# Shaping a nanobody against a DUF4242 protein

The target is a DUF4242 domain-containing protein from Gammaproteobacteria, and the sequence used here may represent just one domain. The site of interest is built mostly from helices and neighboring loops.

Target sequence: MPMYVIEREVPGAHELTAEQLQEASRQSNAVRNELGSADLQWMHSYISEDKIYCVYIAKDTDIIQEHSRCLDIPISRVCRVGSVTNPTTGGA

Starting nanobody (VHH): EVQLVESGGGLVQPGGSLRLSCAASGFTFSKKFMSWVRQAPGKGLEWVAVISEDGGTIDYVDSVKGRFTISRDNAKKSLYLQMNSLRAEDTAVYYCARGQGVLAPLILQFKVRGQGTLVTVSS

The predicted pose of the binder on its target:
């Protein structure tokens, strides 16, 4: 299944507490279970100052859009991942 | 069609109490986070409280903690706000809103909300 990076505009996201992030994660998991967790796998998310970047493995972008509609949390961008590189890719 | 209808607003003296209600229809109420939001005269929207699907997670804006209580009845598809020890700064139109979970205070985009109920706290 393809990998996607999802961008969400969340002003002040860096101020979310560990408790708030735990509950947001529970809510995301509940929606994924409802939609079929085999078709939408959440890898991790990066919480920046005003944006959240979510990394999914999903069968298509339609299930990603439906997950966001069920959460009522908008997506600003959906990017399909072509390649992943790291220091080892260059021989490190 | 999704509908949210607020009721229970009115005029109350400082220190008084009101109970707001919200009737929901057109969606699976028991599967959605719900919020109360308010708009004071001449101000933008302020998030007030949020409650999870089963009531297990509840949060409030600091200015109402200890005075307001959010609750829900999933069998009646209803959301409530018990407001005690009311103050003049609580004067606002109060809206019932669906979604956004614990991120609601940060996003402040409540596309699914009712028409509101006016609460006036005046001595």
């Amino acid at each position: 299944m393809p990998m996607y990076v999802i961008e969400r505009e969340v002003p002040g996201a860096h101020e979310l507490t560990a408790e708030q992030l735990q509950e947001a994660s529970r809510q995301s998991n509940a929606v994924r279970n409802e939609l079929g967790s085999a078709d939408l796998q959440w890898m991790h998310s990066y919480i920046s100052e005003d944006k959240i970047y979510c990394v999914y493995i999903a069968k298509d972008t339609d299930i990603i859009q439906e997950h966001s509609r069920c959460l009522d949390i908008p997506i600003s961008r959906v990017c399909r991942v072509g390649s992943v590189t790291n220091p080892t890719t260059g021989g490190a | 069609e999704v509908q949210l209808v607020e009721s229970g607003g009115g005029l109350v003296q400082p220190g008084g109490s009101l109970r707001l209600s919200c009737a929901a229809s057109g969606f699976t109420f028991s599967k959605k986070f719900m919020s109360w939001v308010r708009q004071a005269p001449g101000k933008g929207l302020e998030w007030v409280a949020v409650i999870s699907e089963d009531g297990g997670t509840i949060d409030y804006v600091d200015s109402v903690k200890g005075r307001f209580t959010i609750s829900r009845d999933n069998a009646k598809k209803s959301l409530y706000l018990q407001m005690n020890s009311l103050r003049a700064e609580d004067t606002a139109v109060y809206y019932c809103a669906r979604g956004q979970g614990v991120l609601a205070p940060l996003i402040l985009q409540f596309k699914v909300r009712g028409q509101g109920t006016l609460v006036t706290v005046s001595s």

All structures and effects of sequence changes described here come from computational prediction, not measurement. Each trial modifies the parent sequence, meaning the best design so far, in one or more of the nanobody's binding loops: CDR1, CDR2 and CDR3.

## 1. What does K32W/F33Q do in CDR1?

The starting nanobody has no reliable placement on the target, so its K32 and F33 have no assignable partners. Replacing them with tryptophan and glutamine is computed to be unfavorable. The placement stays uncertain, and the effects of the two replacements cannot be separated.

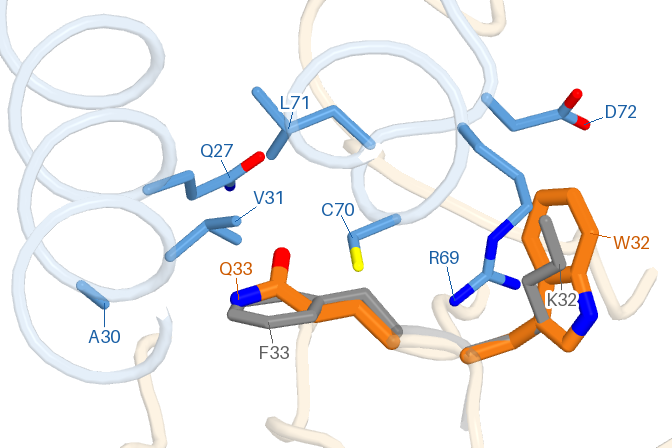
K32W/F33Q in overlaid binders, with old side chains gray, new ones orange, and target residues including Q27, V31 and L71 blue. Throughout, dashed lines are the polar contacts of just the one model drawn; a bond that most other predictions lack is treated as absent in the text.

## 2. How does Q109Y fare in CDR3?

Binder Q109, also without defined contacts, becomes an aromatic tyrosine. The variant is a poorer predicted binder than the parent sequence. There is no dependable pose to explain why.

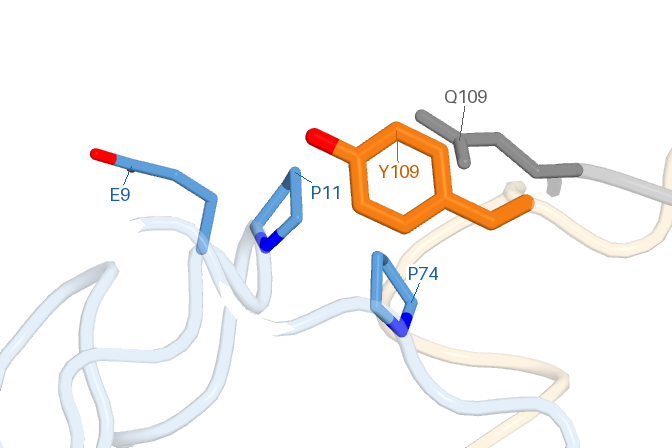
Q109Y beside target E9, P11 and P74.

## 3. What happens with I107G?

This replacement removes the side chain of CDR3 residue I107, whose partners are unknown. It is computed to be unfavorable. Glycine may loosen the loop, but with neither version docked convincingly, that is a guess.

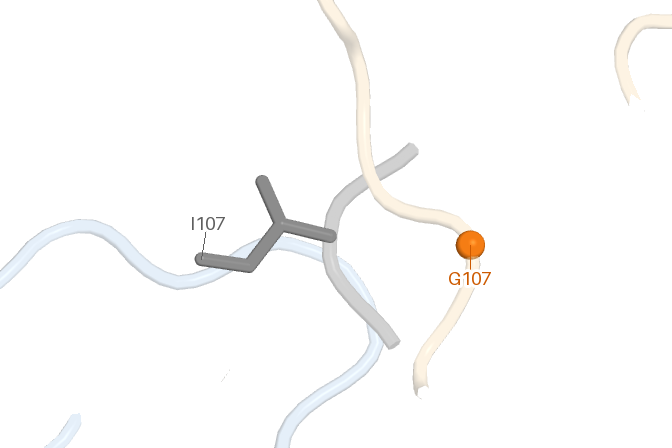
I107G in overlaid binders, with no target residue near enough to draw.

## 4. What comes of G99K?

Binder G99, with no established contacts, gives way to a long, positively charged lysine in CDR3. The result is a poorer predicted binder. Its position on the target remains unresolved, as does the cause.

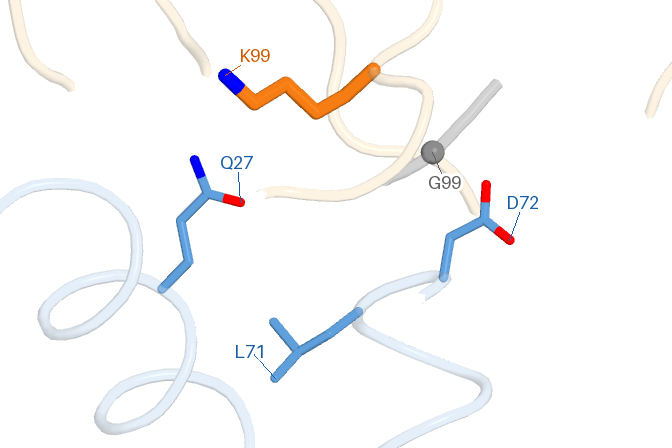
G99K with target Q27, L71 and D72.

## 5. How does F33W compare?

Binder F33, still without a clear partner, trades its phenyl ring for a larger indole. Predicted binding is about the same. No trustworthy pose emerges, and the starting nanobody remains the parent sequence.

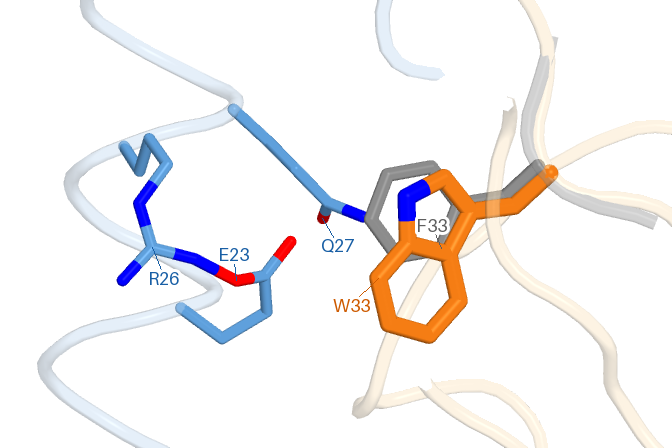
F33W near target E23, R26 and Q27.

## 6. What is the effect of Q100P?

Proline replaces Q100, another CDR3 residue whose contacts cannot be assigned. This variant is a better predicted binder and becomes the parent sequence.

The nanobody now has a credible pose, with its P100 resting against target Q27 and L71. Proline restricts the backbone and offers a small nonpolar ring, so it may both shape the loop and supply useful packing.

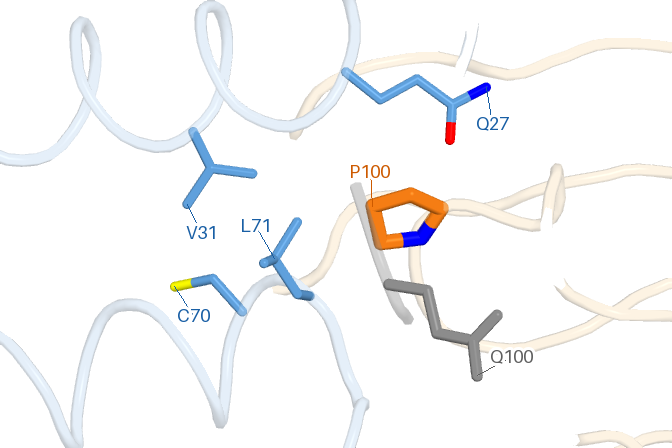
Q100P in overlaid binders, with target Q27, V31, C70 and L71.

## 7. What does T57F do in CDR2?

Binder T57 sits against target A30. Putting phenylalanine there gives a far better predicted binder, and the replacement is carried forward.

The pose shifts, and F57 lies against the target's helical E19 and E23. Binder K31 gains packing and a salt bridge with target E34, while binder K32 hydrogen-bonds to the backbone of target C70. Binder F33 leaves target A30, V31 and E34. An aromatic ring can pack on the carbon stems of glutamates, although the gain probably reflects the whole rearrangement.

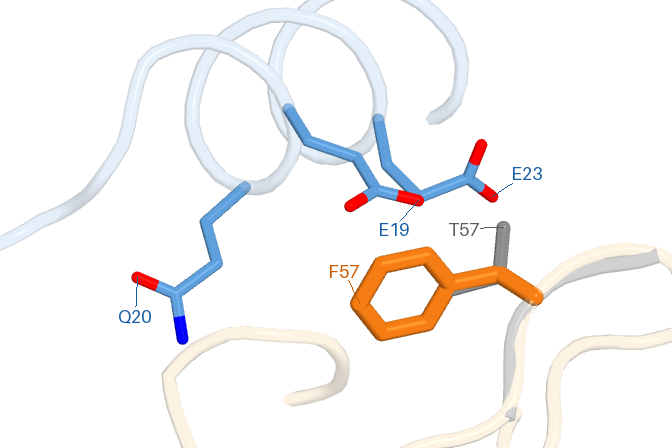
T57F in overlaid binders, beside target E19, Q20 and E23.

## 8. How does I107L fare?

Binder I107 now contacts target V10. Exchanging it for its isomer, leucine, is computed to be roughly neutral, so the parent sequence keeps isoleucine. Leucine also reaches V10, though binder P100 loses a contact with target I73. This position seems to tolerate either branching pattern.

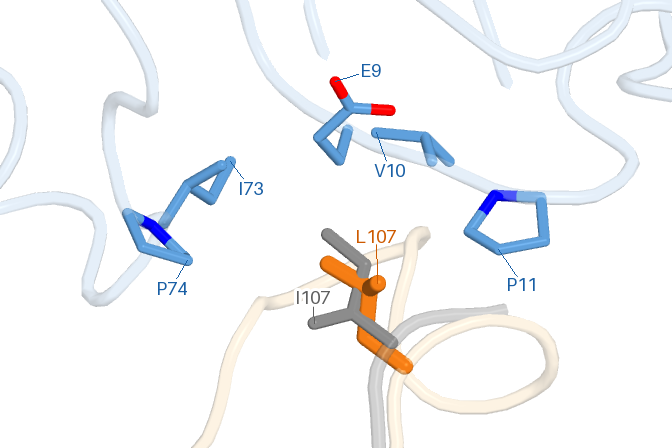
I107L among target residues including V10, I73 and P74.

## 9. What happens with L106I?

The reverse exchange is made at binder L106, which nestles against target V10 and L16. It is computed to be unfavorable. Isoleucine retains both partners and adds target G12, so the contacts alone do not explain the result. Branching closer to the backbone may suit this spot less well.

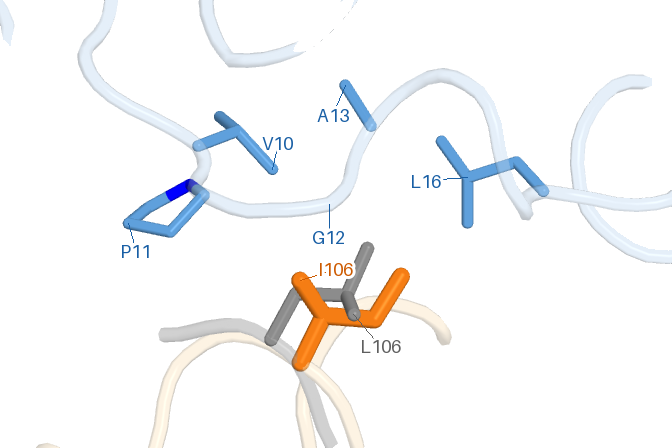
L106I with target residues including V10, G12 and L16.

## 10. What is the effect of F57L?

Leucine replaces the binder ring that lies against target E19 and E23. The variant is a far poorer predicted binder, and it can no longer be placed reliably. Since phenylalanine outperforms both threonine and leucine, its broad, flat surface may matter more than hydrophobicity alone.

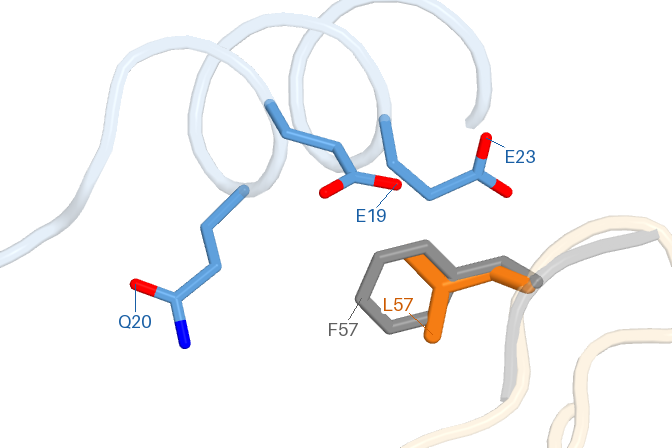
F57L in overlaid binders, with target E19, Q20 and E23.

## 11. What comes of F33R?

In the parent sequence, F33 leans on target E23 and Q27. Arginine in its place is computed to be strongly unfavorable.

R33 forms a salt bridge with target E34 in a shifted pose, where binder W47 meets target E23 and binder V50 meets target Q27. However, binder K31 loses its hold on E34, binder K32 loses its hydrogen bond to target C70, and the binder's acidic E53 approaches E34. The new salt bridge apparently cannot repay those costs.

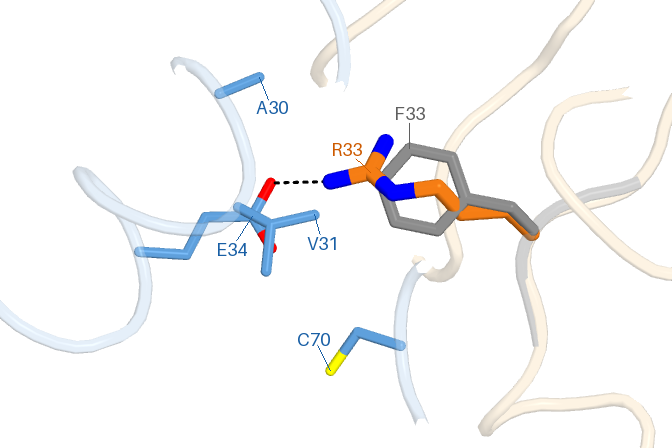
F33R in overlaid binders, near target A30, V31, E34 and C70.

## 12. How does F33Y compare?

This replacement adds a hydroxyl to the same binder ring beside target E23 and Q27. A poorer predicted binder results. Tyrosine keeps both contacts and hydrogen-bonds to E23, but binder V102 no longer touches that glutamate. The lost packing, or the cost of taking polar groups out of water, may outweigh the new bond.

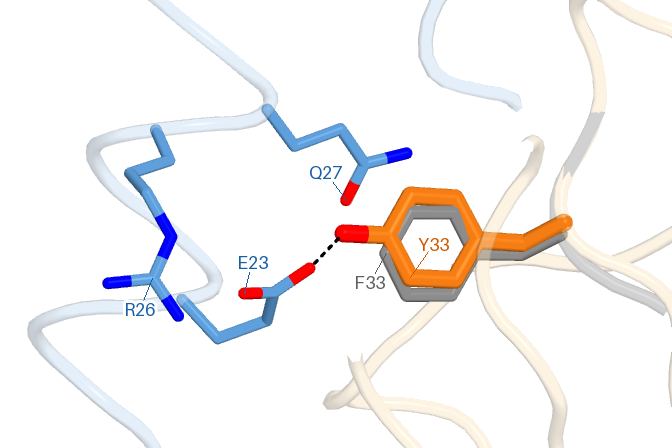
F33Y beside target E23, R26 and Q27.

## 13. What does L103R do in CDR3?

Binder L103 fits against target V10, L16 and I73. Changing it to arginine is computed to be highly unfavorable, and the pose becomes uncertain. All of leucine's partners are hydrophobic, so the likely problem is a charge placed where little can compensate for it.

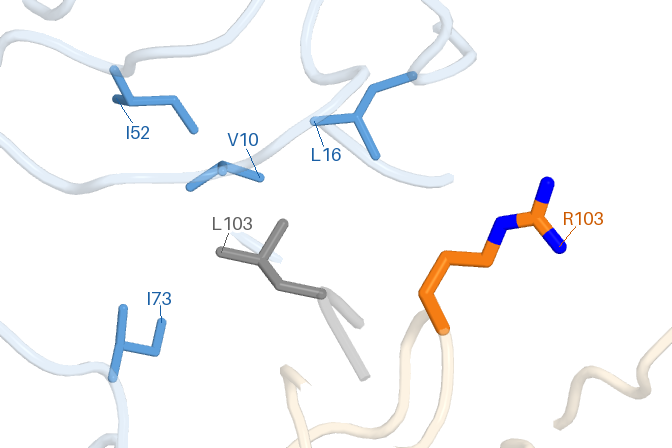
L103R in overlaid binders, with target V10, L16, I52 and I73.

## 14. How does V102I fare?

Binder V102, which contacts the target helix at Q20, E23 and A24, grows by one carbon. The variant is a poorer predicted binder. Isoleucine has the same partners, leaving no obvious explanation, though space against the helix may be limited.

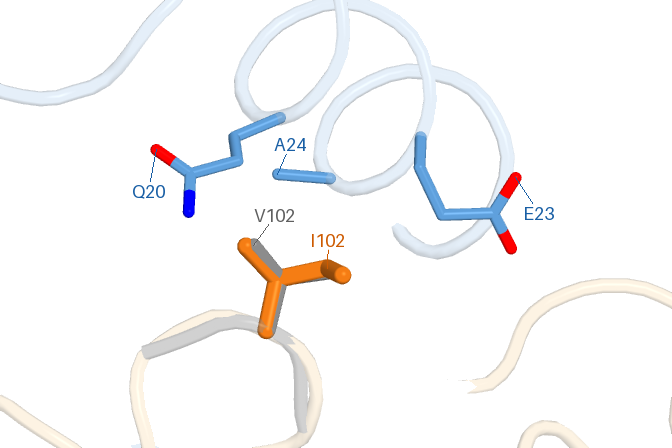
V102I alongside target Q20, E23 and A24.

## 15. What happens with E53D/Q109Y?

In CDR2, E53 forms a salt bridge with target R26 while lying near the like-charged target E23. In CDR3, Q109 only grazes target P74. Together, the replacements are computed to be favorable, and both enter the parent sequence.

The shorter D53 keeps the salt bridge and the acidic neighbor, while Y109 spreads across target D72, I73 and P74. Elsewhere, binder F57 gains target Q20, binder D54 nears the like charge of E23, and binder P100 loses target I73.

The tyrosine's wider packing could contribute, but neither replacement can take the credit. Q109Y alone is unfavorable in trial 2, on a different parent sequence that lacks a settled pose.

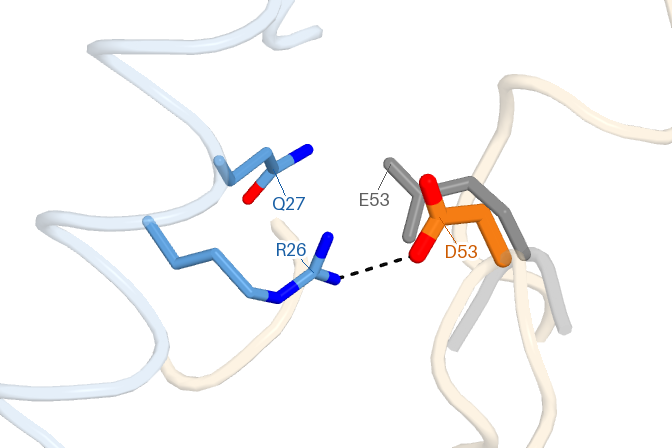
E53D with target R26 and Q27.

## 16. What is the effect of L106V?

Binder L106, in contact with target V10 and L16, is shortened to valine. This is a far poorer predicted binder than the parent sequence. Valine merely brushes target V10, P11 and L16, and binder D54 is no longer close to target E23. Both valine and isoleucine branch near the backbone, which may fit badly here, and valine's shorter reach probably adds to the penalty.

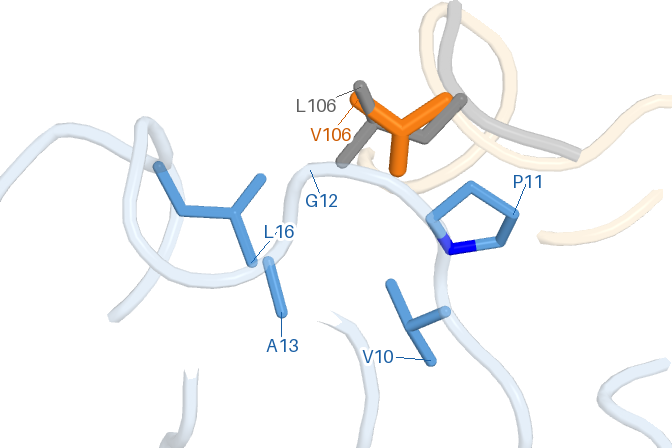
L106V near target residues including V10, P11 and L16.

## What does this target want from a binder?

The best design overall comes from trial 15 and carries E53D/T57F/Q100P/Q109Y. It is a far better predicted binder than the start, with a confidently modelled interface.

Final sequence: EVQLVESGGGLVQPGGSLRLSCAASGFTFSKKFMSWVRQAPGKGLEWVAVISDDGGFIDYVDSVKGRFTISRDNAKKSLYLQMNSLRAEDTAVYYCARGPGVLAPLILYFKVRGQGTLVTVSS

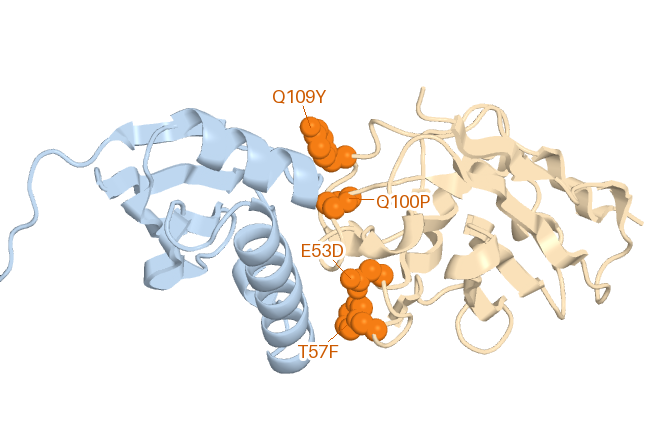
The final complex, with the target pale blue, the binder pale orange, and side chains that differ from the start as orange spheres.

The predictions favor a CDR3 that covers the target's hydrophobic loop residues. Leucines at binder positions 103 and 106 share target V10 and L16, while position 107 accepts isoleucine or leucine. Proline at 100 may help shape this loop. Binder Y109, favored in combination with D53, extends the packing over target D72 through P74.

Along the target helix from E19 to Q27, the predictions favor phenylalanines at binder positions 33 and 57 and a compact valine at 102, even though much of that surface is polar. Salt bridges join binder K31, D53 and R98 to target E34, R26 and D72, respectively, and binder K32 hydrogen-bonds to the target backbone, although no trial isolates the value of these links.

The binder replacements to avoid most, according to the predictions, are arginine at 33 or 103 and smaller side chains at 57 or 106. Tyrosine at 33 and isoleucine at 102 or 106 are also unfavorable despite keeping their partners. On this surface, side-chain shape appears to count for more than simply adding a contact.